Scientist: The binder covers a patch of helices and loops on an AraC family transcriptional regulator from an unclassified Ideonella, where leucines lie among polar side chains and exposed backbone.

The target sequence is: MRQDDLHTSDLHTHCDGAASAAVAPAWTAARRDPGWRRHVDVPVASRPGALAAWQLRQATDWMRAHLGLSISIADVAAQLKLSPSYFARAFRAATGQPPHQWLLQRRIELALQLLGQPSLPLGEIASLCGFADQAHFSRVFSARLGMPPSHWRARHTG

The starting minibinder, 81 residues long, is: QYSRRNRRKIARLMKIMLRSLKKTPPSPASEELVAKLESVLAAVDKAEKESGSIAAQSDEIIEKGLELRSKFLEFIKAQNA

A model of the two together, with the target as the first chain:
């Protein structure tokens, strides 16, 4: 179950406490696995009222490409030629969350990556991630991560 | 409204990216990005001074800026490796 396939998975976690994000087989460290596990393959195209798989891919690809800009639900819906209200319901049916919340999560995930670069000021990270300002960024970040971005950076870079 | 607001925002982001790149030691990758960013920002400035032409170029400026943002983000991620 755990690891025959990976070369180093469990070793790094035990040594480094810090890697408590654990390489570990991270079903529970849900944040553990943002990129390479089953999470990108949501089988939602078969649900009534949900976006089709190609619609979801188009919407999410567009949202990721435009994370740094000021975009609205209507902007995304227009890419699919859907009304904003229908899009929002169908997107939620497909992903389990409203489009606005989905977008904020992606912005926070990008911010986490950029926080690893110590020379990049927090205000610039906020702008690159599409937040209106650093204060808004800090509030959303704190709500999702449990601590301010500066505190997170101090504990996780270095 | 979308095009105007986001043209202004992407121009601001390009200035941020340029400042960030100039703080790093020069490399072929960073110098290429700096040159491209400076070129697009100069074109934006010229279009703003030539009355009326900036609106016609907004979508192109946004697309070019998003492309450069994507490359900048990859550059930054590589620095963390």
């Amino acid at each position: 179950m755990r690891q025959d396939d990976l070369h180093t998975s469990d070793l790094h976690t035990h040594c480094d406490g810090a890697a408590s994000a654990a390489v570990a087989p991270a079903w529970t460290a849900a944040r553990r696995d943002p990129g390479w596990r089953r999470h990108v393959d949501v089988p939602v195209a078969s649900r009534p009222g949900a976006l089709a798989a190609w619609q979801l891919r188009q919407a999410t690809d567009w949202m990721r490409a435009h994370l740094g800009l000021s975009i609205s639900i209507a902007d995304v819906a227009a890419q699919l030629k859907l009304s904003p209200s229908y899009f929002a319901r169908a997107f939620r049916a497909a992903t389990g969350q409203p489009p606005h919340q989905w977008l904020l999560q992606r912005r926070i995930e990008l911010a986490l990556q950029l926080l690893g670069q110590p020379s990049l000021p927090l205000g610039e990270i906020a702008s690159l991630c599409g937040f209106a300002d650093q204060a808004h960024f800090s509030r959303v970040f704190s709500a999702r991560l449990g601590m301010p971005p500066s505190h997170w950076r101090a504990r996780h870079t270095g | 409204q979308y095009s105007r607001r986001n043209r202004r925002k992407i121009a601001r982001l390009m200035k941020i990216m340029l400042r960030s790149l100039k703080k790093t030691p020069p490399s072929p990758a960073s110098e290429e990005l700096v040159a491209k960013l400076e070129s697009v920002l100069a074109a934006v400035d010229k279009a703003e001074k030539e009355s009326g032409s900036i609106a016609a170029q907004s979508d192109e400026i946004i697309e070019k800026g998003l492309e450069l943002r994507s490359k900048f983000l990859e550059f930054i991620k590589a620095q963390n490796a």

How do they meet?

Colleague: Binder helices 1 and 3 lie across the target loop around Leu69 and the helical surface from Leu110 to Leu128. All structures and binding effects here are predicted by computation, not measured. Each variant is compared with the parent sequence, the best design so far.

Scientist: With Met17Gln/Ile76Ala/Gln79Thr, would the binder hold the target more firmly?

Colleague: No, far less firmly in the prediction. On helix 3, Ala76 loses isoleucine's packing against target Gln117, and Thr79 no longer grazes that residue. Position 17 stays marginal, and the binder shifts. Lost nonpolar bulk may matter, but no substitution is isolated.

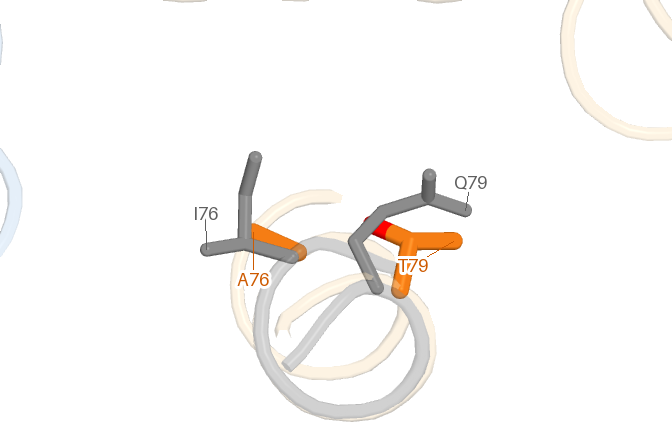
Ile76Ala/Gln79Thr, with the old binder overlaid on the new pose: old side chains are gray, new ones orange, and target residues blue, though none is close enough here. Throughout, dashed lines are the polar contacts of just the one model drawn; the text counts only contacts that most of the models share.

Scientist: True or false: Leu13Thr/Arg69Tyr/Ile76Tyr costs some binding.

Colleague: False; predicted binding is retained, and the parent sequence stays. Thr13 only brushes target Gly68 and Ser127, where leucine packs. Tyr69 keeps arginine's hydrogen bond to the backbone of target Leu128 and also bonds to that of Gly68, perhaps compensating. Tyr76 still rests against target Gln117.

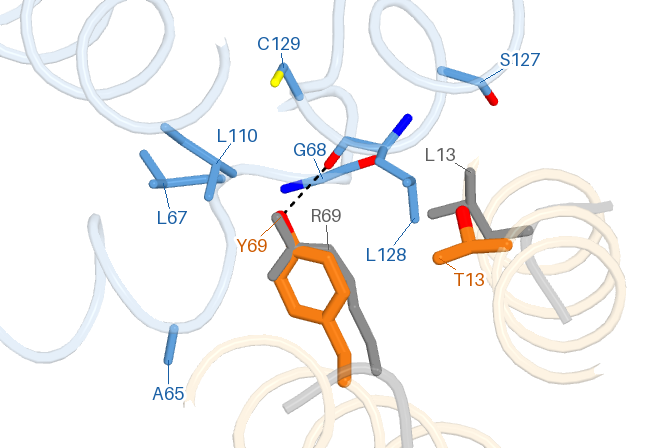
Arg69Tyr/Leu13Thr beside target Gly68, Ser127 and Leu128.

Scientist: Is Arg12Val/Lys77Glu an upgrade?

Colleague: No, more of a predicted sidegrade, so it is not kept. Val12 gives up a faint contact with target Ser127, while position 77 skims target Gln113 with either charge. Both positions seem peripheral.

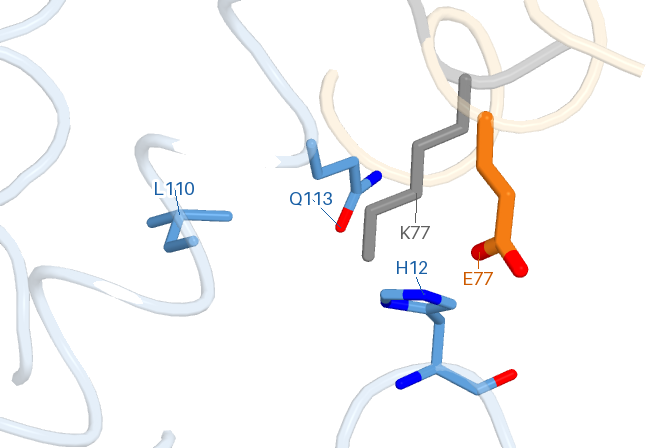
Lys77Glu near target His12, Leu110 and Gln113.

Scientist: Would Ile10Tyr/Ile16His/Asn80Ala give a firmer hold?

Colleague: No, the modelled hold is far weaker. Tyr10 and His16 still meet target Leu69 and Glu124, respectively. Ala80, lacking asparagine's amide, loses the hydrogen bond to the backbone of target Gln113 and the contact with Gly116. Packing along helix 1 also rearranges, so the blame may be shared.

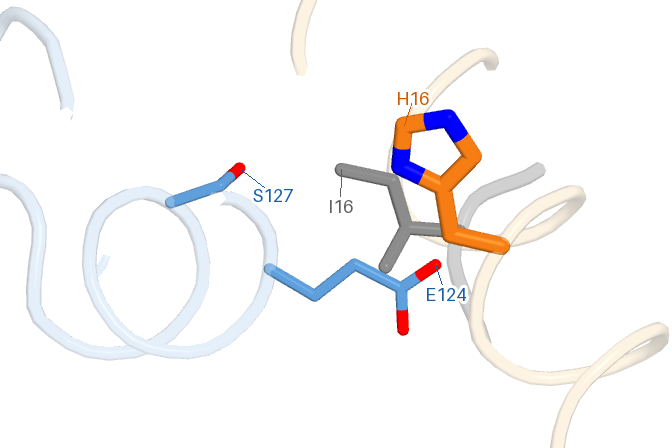
Ile16His beside target Glu124 and Ser127.

Scientist: True or false: Asn6Gln/Ile10Leu/Phe72Ile weakens binding.

Colleague: False; computed binding is about level, and the parent sequence stands. Gln6 preserves the hydrogen bond to the backbone of target Ser70, but positions 6 and 10 ease off target Leu69, and Ile72 leaves target Leu128. New bonds from binder Lys9 to the target backbone may offset this.

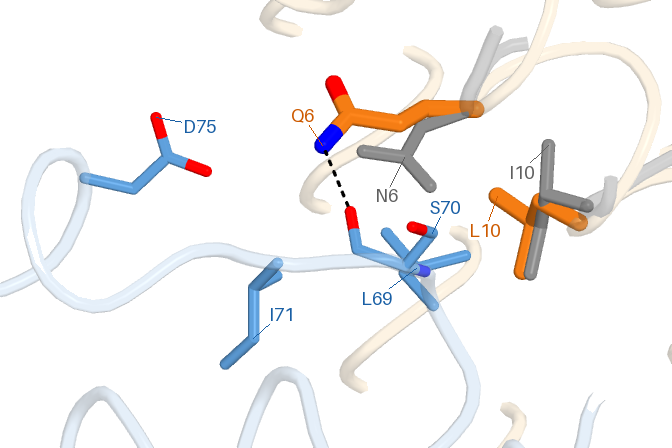
Asn6Gln/Ile10Leu beside target Leu69 and Ser70.

Scientist: Is Ile16Leu/Leu66Gln an upgrade?

Colleague: No, a predicted downgrade. Leu16 still lies against target Glu124, though binder Arg19 loses its salt bridge there. On helix 3, Gln66 stays on target Leu69 but trades packing against His66 for a bond to the backbone of Ala65. An amide may be a poor substitute for leucine's nonpolar surface here.

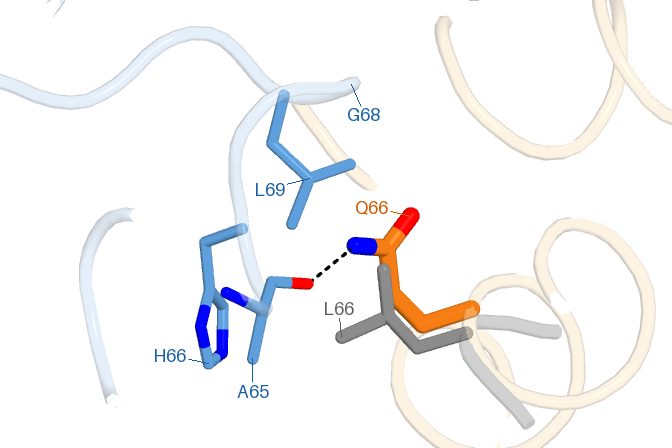
Leu66Gln among target Ala65, His66 and Leu69.

Scientist: With Ile61Leu/Lys71Ser, would the binder hold on more firmly?

Colleague: Yes, more firmly by prediction, and this becomes the parent sequence. Neither helix 3 position has a lasting target contact before or after, so their contacts do not explain the gain. Elsewhere, binder Lys9 and Asn80 gain hydrogen bonds to target Ser70 and Gln117, respectively, while binder Tyr2 changes partners.

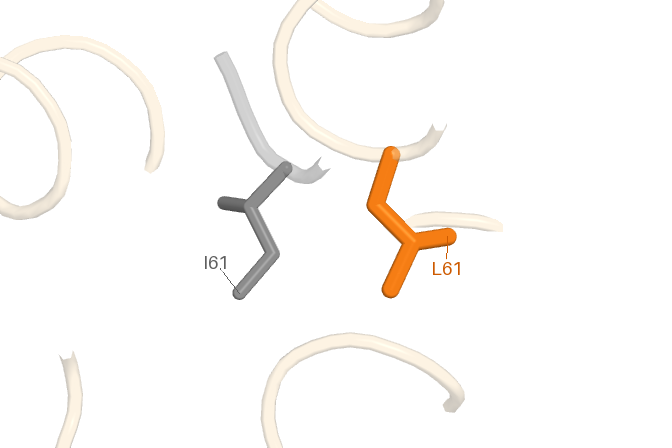
Ile61Leu, with no target residue near enough to draw.

Scientist: True or false: Ile16Met/Arg69Lys costs binding.

Colleague: True, binding is lost in the model. Met16 keeps isoleucine's contacts with target Glu124 and Leu128. Lys69 still bonds to the backbone of target Leu128 but lacks arginine's packing against Leu67, and the salt bridge from binder Arg19 disappears. Preserving charge and nonpolar character apparently does not preserve fit.

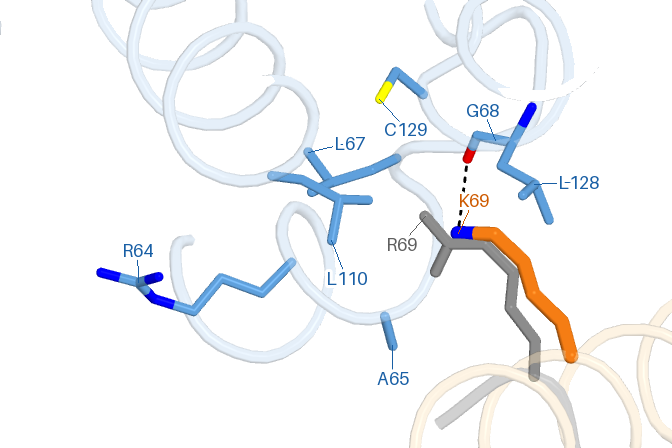
Arg69Lys near target Leu67, Gly68 and Leu128.

Scientist: Is Arg69Lys/Phe72Ile/Leu73Phe an upgrade?

Colleague: No, a large predicted downgrade, with the binder sitting differently. Positions 69 and 72 both let go of target Leu128. Phe73 spreads beyond leucine's partner, target Leu110, onto Glu109 and Gln113. The ring may be too bulky for the original arrangement, though its effect is not isolated.

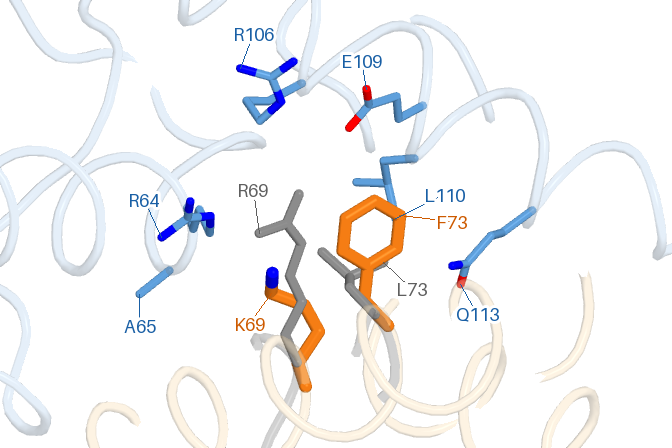
Leu73Phe/Arg69Lys near target Ala65, Glu109, Leu110 and Gln113, with the old binder overlaid on the new pose.

Scientist: Would Arg12Ile/Leu13Val/Asn80His tighten the hold?

Colleague: No, the expected hold is about as before, so nothing carries forward. Ile12 remains marginal, and the shorter Val13 keeps target Ser127 and Leu128 but misses Gly68. His80 leans on target Gln117 without asparagine's hydrogen bonds, suggesting that those bonds are dispensable.

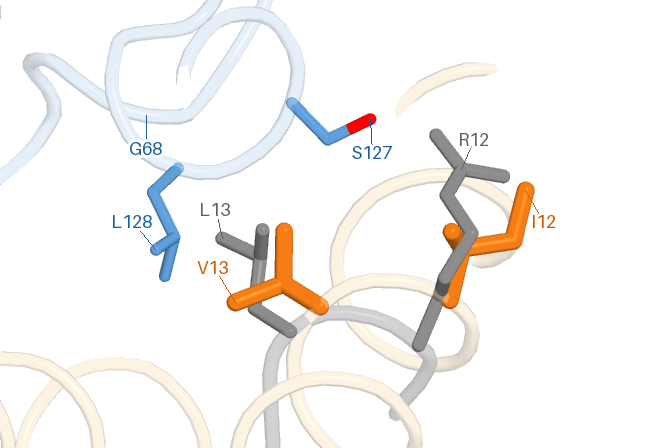
Leu13Val/Arg12Ile beside target Gly68, Ser127 and Leu128.

Scientist: True or false: Lys9Arg/Lys23Phe/Asn80Gln sacrifices some binding.

Colleague: True, predicted binding falls. Arg9 exchanges a hydrogen bond to target Ser70 for bonds to the backbone of Gly68, Gly130 and Phe131. Phe23 loses a glancing contact with target Ser119, and Gln80 still bonds to target Gln113 but no longer to Gln117. New hydrogen bonds guarantee nothing, perhaps because polar groups must shed water to form them.

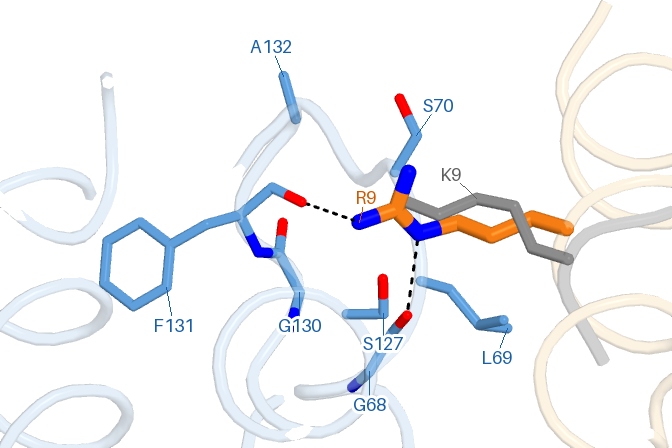
Lys9Arg among target Gly68, Ser70, Gly130 and Phe131.

Scientist: Is Leu13Lys/Arg69Tyr/Leu73Ile an upgrade?

Colleague: No, a computed sidegrade that leaves the parent sequence in place. Lys13, a hydrocarbon stalk with a charged tip, keeps much of leucine's packing and bonds to the backbone of target Gly68 and Ser127. Tyr69 again bridges target Gly68 and Leu128, and Ile73 stays on target Leu110. Binder Phe72 comes off target Leu128, possibly cancelling any gain.

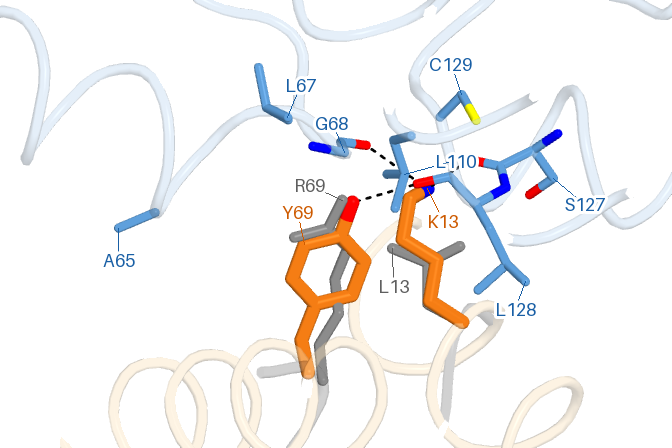
Arg69Tyr/Leu13Lys beside target Gly68, Ser127 and Leu128.

Scientist: With Ser20His/Glu63Phe/Arg69Tyr, would the binder grip more firmly?

Colleague: Yes, the predicted grip is firmer, making this the parent sequence. Where serine on helix 1 hardly reaches target Leu120, the larger His20 packs against it and hydrogen-bonds to target Gln117. Tyr69 trades contact with target Leu67 for the backbone bridge between Gly68 and Leu128. Position 63 stays off the target. Positions 20 and 69 are plausible contributors, but neither is isolated.

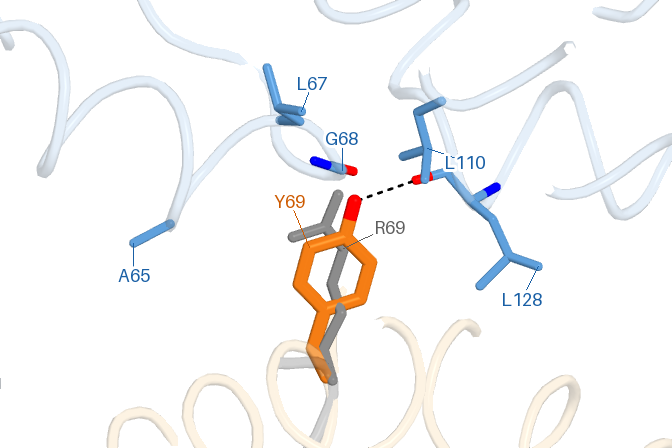
Arg69Tyr near target Leu67, Gly68 and Leu128, with the old binder overlaid on the new pose.

Scientist: True or false: Leu13Arg/Glu67Met/Tyr69Val costs binding.

Colleague: True, modelled binding drops, and the binder shifts. The short Val69 loses tyrosine's hydrogen bonds and packing, while binder position 67 remains out of contact. Arg13 makes the same contacts as the tolerated Lys13, which points toward position 69 as the likelier cause.

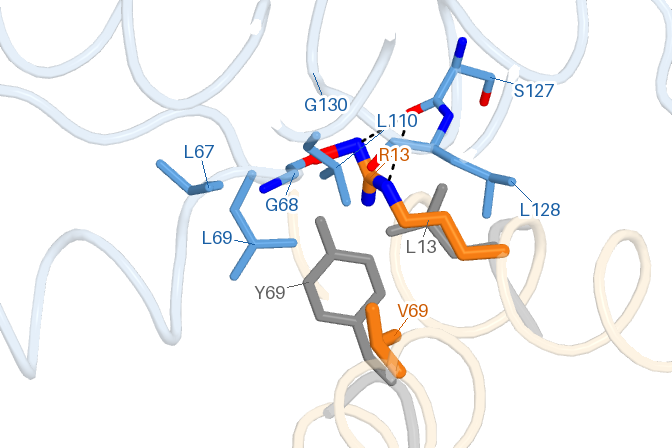
Leu13Arg/Tyr69Val near target Gly68, Ser127 and Leu128.

Scientist: Is Asn6Ile/Ile10Leu an upgrade?

Colleague: No, a sidegrade in the prediction, and it is not adopted. Ile6 keeps contact with target Leu69 but cannot make asparagine's side-chain bond to Ser70. Position 10 only grazes target Leu69 either way. Binder Lys9 switches to target backbone partners, which may compensate.

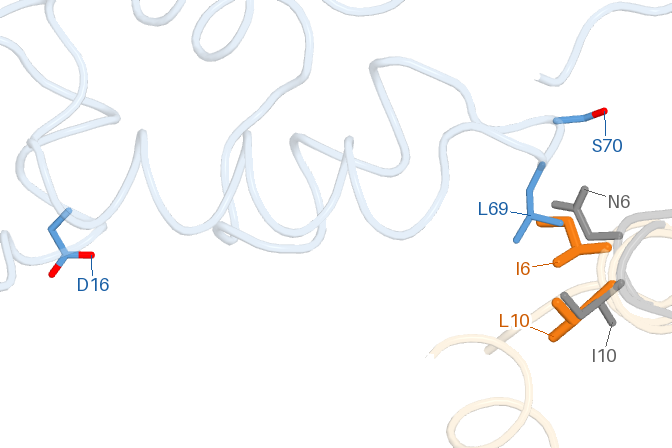
Asn6Ile/Ile10Leu beside target Leu69 and Ser70.

Scientist: Would Arg5Leu/Met17Ile/His20Gln make the hold firmer?

Colleague: No, it is predicted to be about as firm, so the parent sequence stays. Position 5 remains marginal, while Ile17 settles onto target Leu128 as binder Phe72 leaves it. Gln20 keeps target Leu120 and bonds to Ser119 instead of Gln117, so another polar side chain with similar reach seems workable.

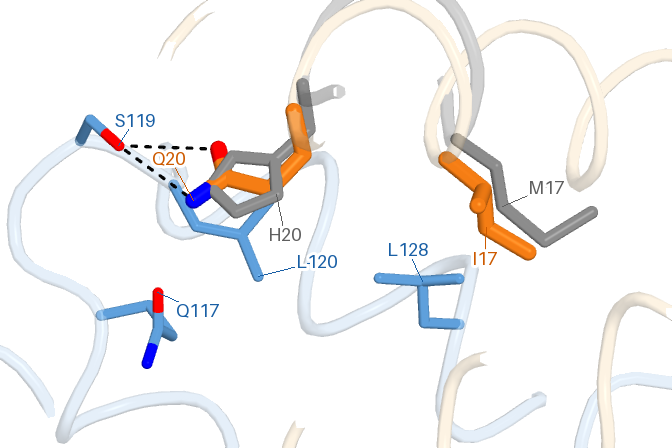
His20Gln/Met17Ile among target Gln117, Ser119, Leu120 and Leu128.

Scientist: True or false: Arg5Glu/Phe63Glu/Gln79Arg loses binding.

Colleague: False; computed binding holds without improving. Glu5 turns a faint contact with target Ser70 into a hydrogen bond, while Arg79 loses glutamine's bond to target Gln117. Position 63 still makes no steady contact, and its reversal suggests that phenylalanine is not essential there.

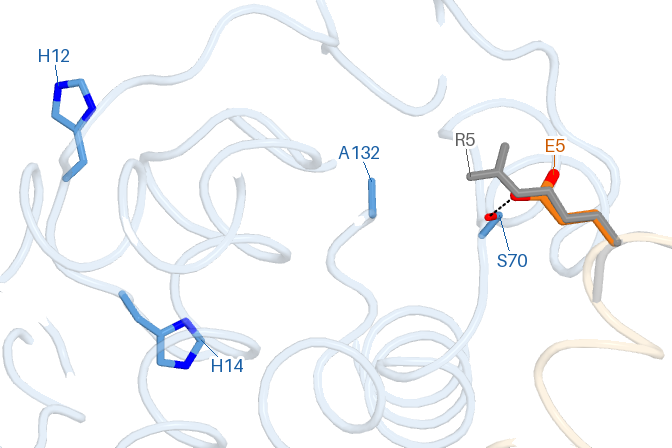
Arg5Glu near target His12, His14, Ser70 and Ala132.

Scientist: Which design comes out best overall?

Colleague: The one carrying Ile61Leu/Lys71Ser and Ser20His/Glu63Phe/Arg69Tyr. It is predicted to bind better than the start, with a confidently modelled interface.

Its sequence is: QYSRRNRRKIARLMKIMLRHLKKTPPSPASEELVAKLESVLAAVDKAEKESGSIAAQSDELIFKGLELYSSFLEFIKAQNA

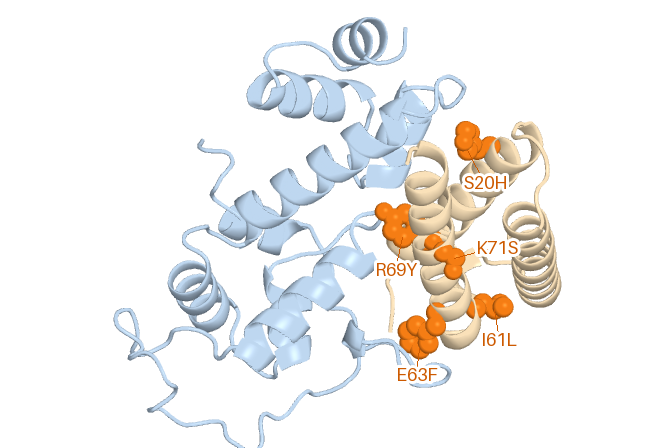
The final complex, with the target pale blue, the binder pale orange, and side chains that differ from the start as orange spheres.

Scientist: So what does this target want from a binder?

Colleague: The predictions favor nonpolar cover for its leucines, combined with hydrogen bonds to nearby backbone. On binder helix 3, that means Leu66 against target His66 and Leu69, Tyr69 bridging target Gly68 and Leu128, and leucine or isoleucine at 73 against target Leu110. Near target Gln117, they favor a substantial side chain at binder position 76 and asparagine or histidine at 80.

On helix 1, they favor Lys9 by target Ser70, Ile16 and Arg19 against target Glu124, and histidine or glutamine at 20 reaching target Leu120. Binder positions 5, 6, 12 and 13 are more forgiving.

They argue against lysine or valine at binder position 69, glutamine at 66, phenylalanine at 73, alanine at 76 or 80, arginine at 9, and replacing Ile16. Each of those warnings is an inference, because the substitutions come in groups.